Antibody substitutions against a stress-response A/B barrel protein

The target is a stress-response A/B barrel domain-containing protein from Pleosporomycetidae.

Target sequence: MPQIQRLTLFKIPDAADLDQALAAYAKLEANNQKDGKPYILQMKAYKLHEDERSQGYTLAARTVFASLDDMKYYDNDCPAHGELKATVKPLIKGGPPLVLYMDF

Starting antibody Fv, with heavy (HC) and light (LC) chains each numbered sequentially: VH: QVQLQQSGPELVKPGASVKISCKASGYTSTSFYMNWVKQRPGQGLEWIGRIFLAKGYTNYSEKFKGKATLTADKSSSTAYMHLSSLTSVDSAVYFCAREIFAENIIDIMDYWGQGTSVTVSS VL: DILLTQSPAILSVSPGERVSLSCRASQSVYSDLHWYQQRTNGSPRPLIKYASTLVSGIPSRFSGSGSGTDFTLNINSVESEDIADYFCQQDSGFHDTFGAGTKLELK

All structures and binding effects here are computed estimates that await experimental testing.

1. What's the likely effect of LC Y30F? Prediction: Likely a large loss in binding. LC Y30 rests against target P13 and K93, and with phenylalanine the complex cannot be modelled reliably. Only a hydroxyl is removed, so that group appears important, though the contacts do not show why. The starting design remains the running best.

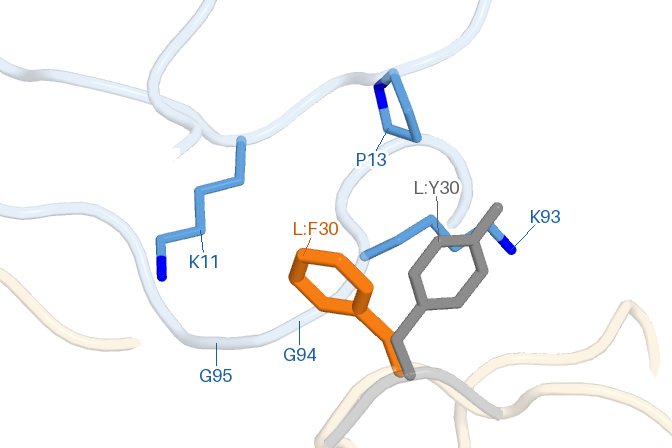
LC Y30F overlaid on the earlier pose near target P13 and K93, with the old side chain gray, the new orange and target residues blue. Each close-up shows one of several predicted models, with close polar atoms joined by dashes; the text follows the consensus of the predictions, so the two can differ.

2. Do HC N104Q and LC Y30V leave binding better or worse than in the running best? Prediction: Far worse. The original residues meet target V99 and target P13 and K93, respectively, and no dependable pose emerges after the change. Losing the tyrosine again could be explanation enough, but the effects are not separated.

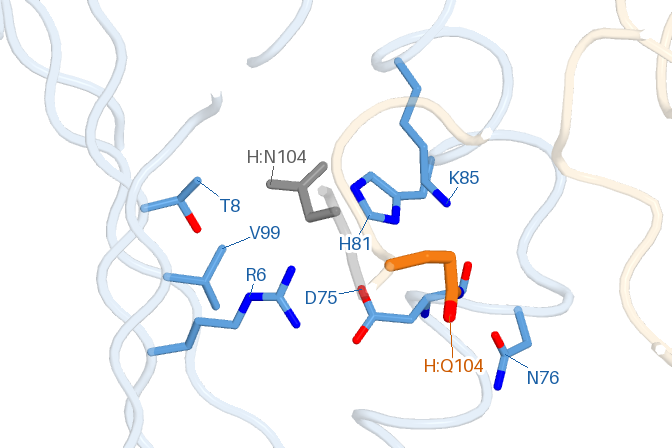
HC N104Q overlaid on the earlier pose near target N76 and V99.

3. Say whether HC F52L, LC Y50H and LC S92D raise binding. Prediction: They don't; they lower it sharply. Beforehand, HC F52 lies against target G82, LC Y50 covers target G95 and P96, and the LC S92 backbone hydrogen-bonds to target K93. The new design cannot be placed with confidence. Broad rings may suit these glycine-containing surfaces, where the backbone is exposed.

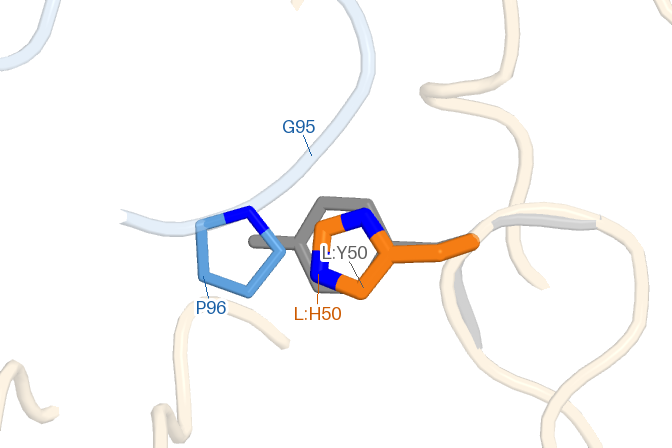
LC Y50H overlaid on the earlier pose beside target G95 and P96.

4. Does HC F101E help or harm binding? Prediction: It helps. Phenylalanine sits against target K85 and K89, whereas glutamate only grazes them, and HC S31 loses its hydrogen bond to target K85. A negative charge near these lysines plausibly outweighs the lost contact. This design becomes the running best.

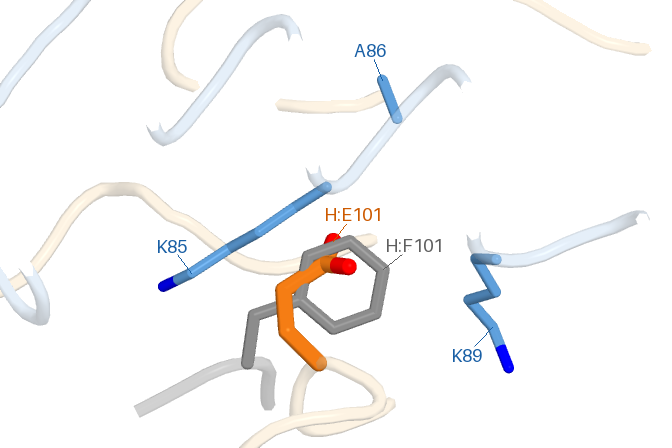
HC F101E beside target K85 and K89.

5. Are HC A54L and HC D107W harmful or helpful to the complex? Prediction: Helpful. Neither original residue contacts the target consistently. HC L54 now brushes target C78 and G82, and HC W107 lies against target K89, although HC Y57 lets go of target E83. Added nonpolar contact may explain the gain, and both substitutions are carried forward.

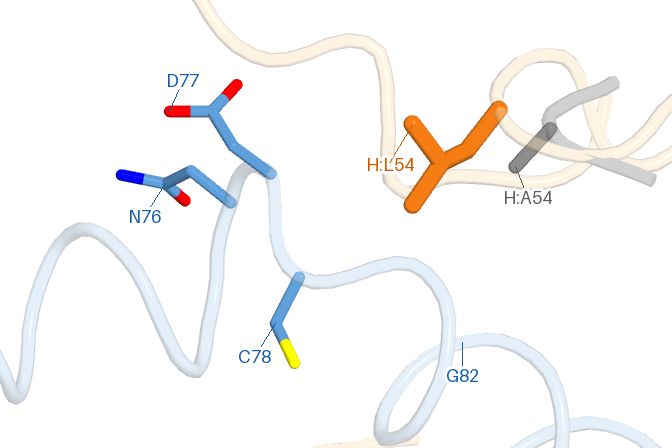
HC A54L near target C78 and G82.

6. Does HC Y57H leave the target bound more firmly than the running best does? Prediction: No, about as firmly. Either ring rests on target A86, suggesting that histidine can do the same job. HC W107 also reaches target P96, without evident benefit. The running best keeps tyrosine.

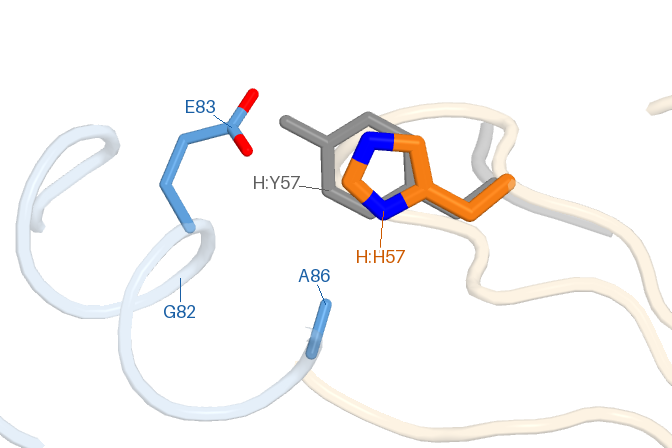
HC Y57H beside target E83 and A86.

7. What's the likely effect of LC Y30Q, LC Y50R and LC S92I? Prediction: Likely a large loss in binding. The tyrosines that meet target P13, K93, G95 and P96 are gone. With no reliable pose, the fate of the backbone bond from LC position 92 to target K93 is unknown. Lost aromatic contact is a plausible cause, and the design is dropped.

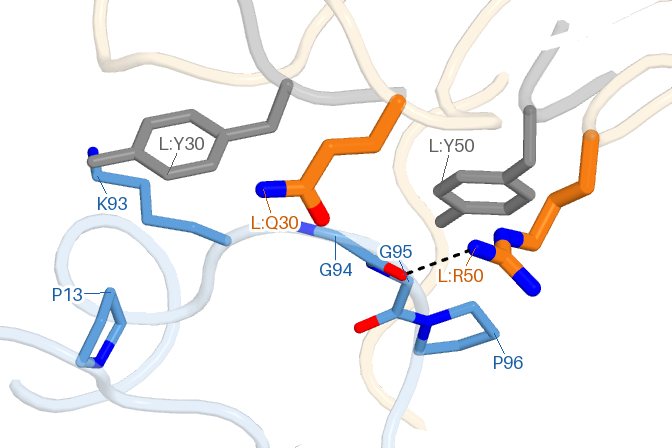
LC Y30Q and LC Y50R near target P13, K93 and P96.

8. Is binding better or worse with HC S29T, HC Y57S and LC Y50L? Prediction: Far worse. HC T29 hydrogen-bonds to the backbone of target N76, a residue serine rests against, and HC W107 gains target P96. However, HC S57 scarcely reaches target A86, while LC L50 still meets target G95 and P96. Smaller side chains may replace the tyrosine rings poorly. The running best stands.

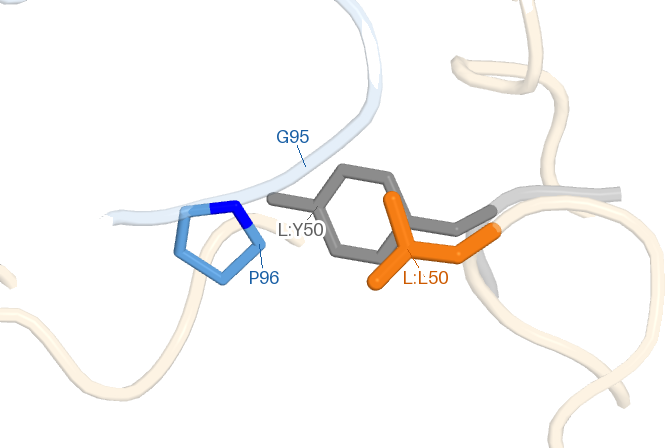
LC Y50L beside target G95 and P96.

9. Say whether HC Y33W raises binding. Prediction: It doesn't; binding is about flat. The larger ring turns a glancing contact with target A86 into a fuller one, and HC W107 reaches target P90. Meanwhile HC E103 comes against target D75, where repulsion between like charges may cancel those gains. The substitution is not kept.

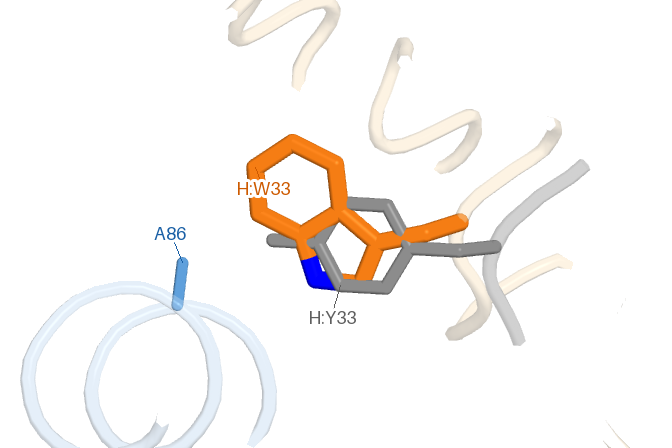
HC Y33W beside target A86.

10. Tell me plainly whether HC S29Q and HC L54F help or harm binding. Prediction: They harm it. Glutamine, like serine, lies against target N76. Phenylalanine trades leucine's light contact with target C78 and G82 for contact with target P79. These changes do not clearly explain the loss, and neither is retained.

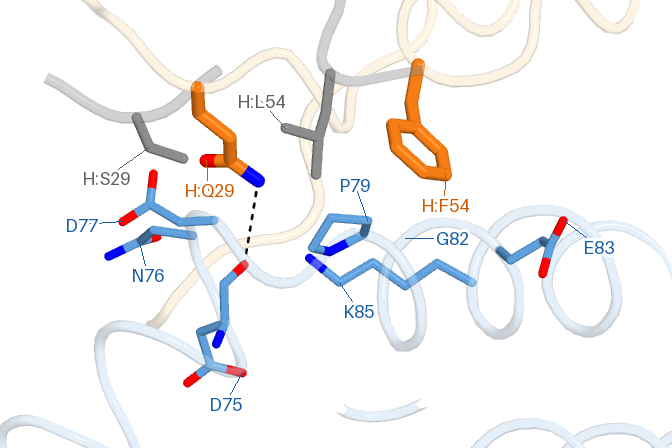
HC L54F and HC S29Q near target N76, P79 and G82.

11. Are HC Y57E, LC S31T and LC D32N harmful or helpful to the complex? Prediction: Harmful. HC E57 loses target A86. LC T31 preserves the hydrogen bond to the target G94 backbone, as does LC N32, but the latter gives up aspartate's bond to target G95 and its contact with target K93. These losses seem to outweigh LC F94 reaching target P90, and the design is set aside.

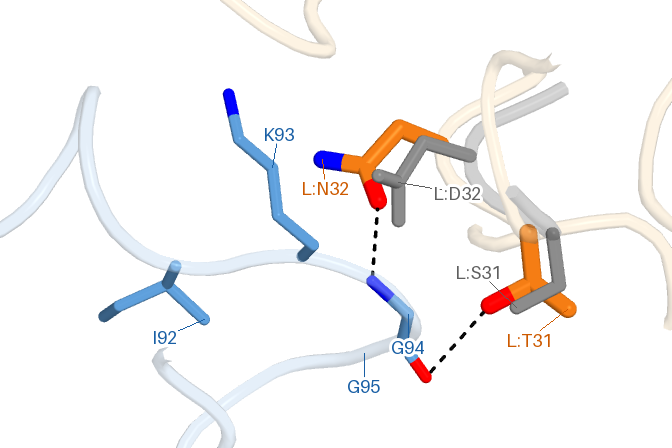
LC D32N and LC S31T beside target K93, G94 and G95.

12. Do HC S31D and LC D91Y leave the target bound more firmly? Prediction: No, much less firmly. HC D31 forms a salt bridge with target K85, replacing serine's hydrogen bond there and its contact with target N76. LC Y91 lies against and hydrogen-bonds to target K89, which aspartate only skims. HC I105 and LC F94 also gain target P97 and P90, respectively. Such favorable-looking contacts leave the loss unexplained, and the running best is unchanged.

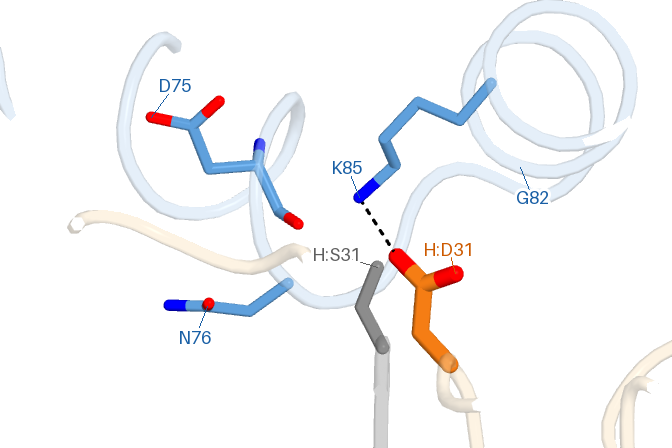
HC S31D near target N76 and K85.

13. What's the likely effect of HC K55R and LC F94K? Prediction: Likely a gain in binding. Where HC K55 just reaches target P79, arginine hydrogen-bonds to that residue's backbone and settles against it and target G82. LC position 94 makes no lasting contact before or after. Arginine offers the visible explanation, but its effect is not isolated. Both join the running best.

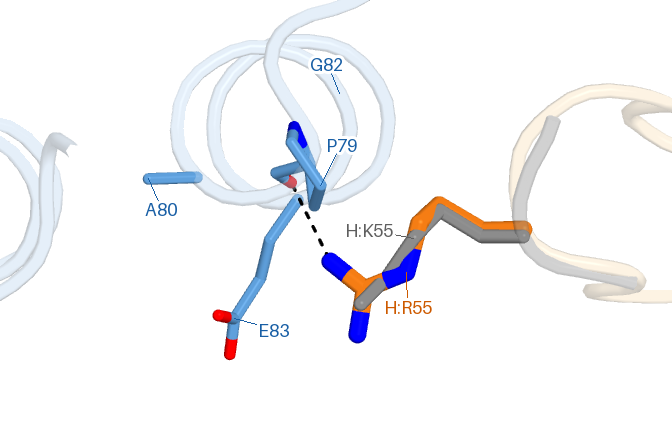
HC K55R beside target P79 and G82.

14. Do HC R55N, HC I100Y and LC S92I leave binding better or worse than in the running best? Prediction: Better. HC N55 exchanges arginine's contacts for a hydrogen bond to the target G82 backbone, and HC Y100 newly brushes target N76. LC I92 keeps serine's bond to target K93, which uses the antibody's backbone. HC F52 gains contact with target K85, and the HC E101 backbone hydrogen-bonds to it. A closer fit along this helix may outweigh HC R50 approaching the like-charged target K89. All three are carried forward.

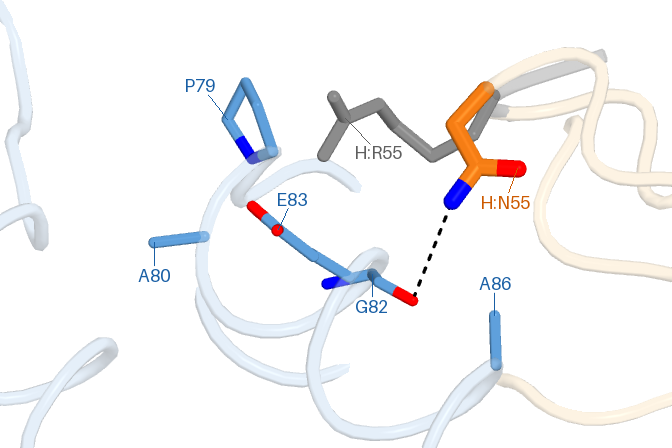
HC R55N near target P79 and G82.

15. Say whether HC S29D and HC I105P raise binding. Prediction: They don't; they lower it greatly. HC D29 loses serine's hydrogen bond to target N76 and hardly meets it, while HC P105 loses isoleucine's contact with target P97. HC F52 and HC E101 no longer press against target K85, and HC N55 loses its bond to target G82. Added charge or a loop stiffened by proline may shift the fit. Neither is kept.

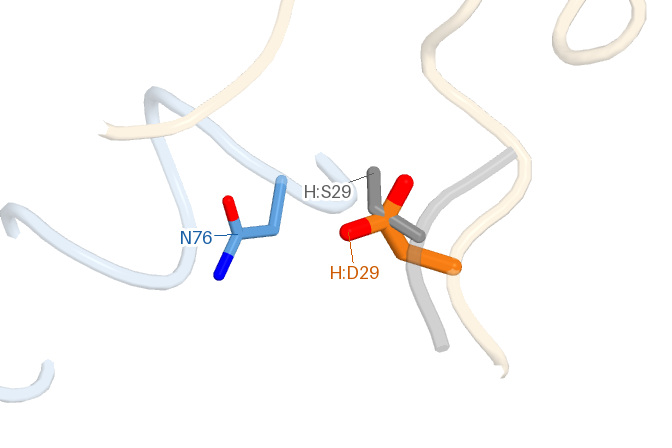
HC S29D beside target N76.

Design 14 is the best overall and is predicted to bind far better than the start, with a confidently modelled interface. It carries HC A54L, K55N, I100Y, F101E and D107W, plus LC S92I and F94K.

Final sequence: VH: QVQLQQSGPELVKPGASVKISCKASGYTSTSFYMNWVKQRPGQGLEWIGRIFLLNGYTNYSEKFKGKATLTADKSSSTAYMHLSSLTSVDSAVYFCAREYEAENIIWIMDYWGQGTSVTVSS VL: DILLTQSPAILSVSPGERVSLSCRASQSVYSDLHWYQQRTNGSPRPLIKYASTLVSGIPSRFSGSGSGTDFTLNINSVESEDIADYFCQQDIGKHDTFGAGTKLELK

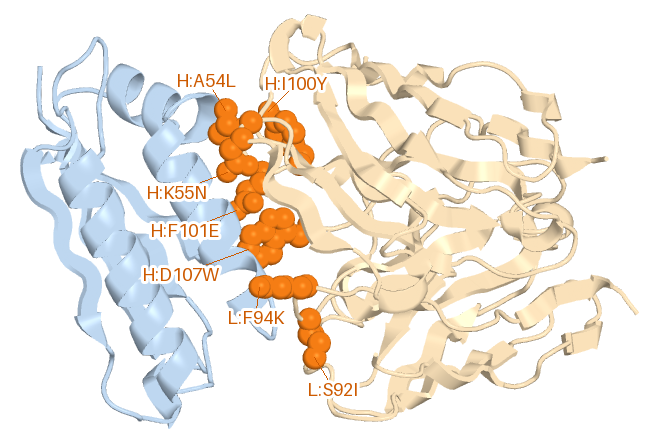
The final complex, with the target pale blue, the antibody pale orange and side chains that differ from the start as orange spheres.

Along the target's helices, the predictions favor small, neutral hydrogen-bonding residues at HC S29 and S31, facing target N76 and K85. They favor acidic HC E99 and E101 near target K89 and K85, rings at HC F52 and Y57 against target G82 and A86, and a side chain at HC position 55 that can bond to the target backbone.

Toward the target's loops, they favor hydrophobic bulk, with HC I105 on target P97 and HC W107 spanning target K89, I92, P96 and P97. They also favor keeping LC Y30 against target P13 and K93, LC Y50 over target G95 and P96, and LC S31 and D32 bonded to the backbone of that glycine-rich loop.

The clearest change to avoid is replacing LC Y30, even with phenylalanine. Designs that replace LC Y50, remove the ring at HC position 57, put aspartate at HC position 29 or 31, or put proline at HC position 105 are also predicted to bind worse, although that evidence comes only from combined substitutions.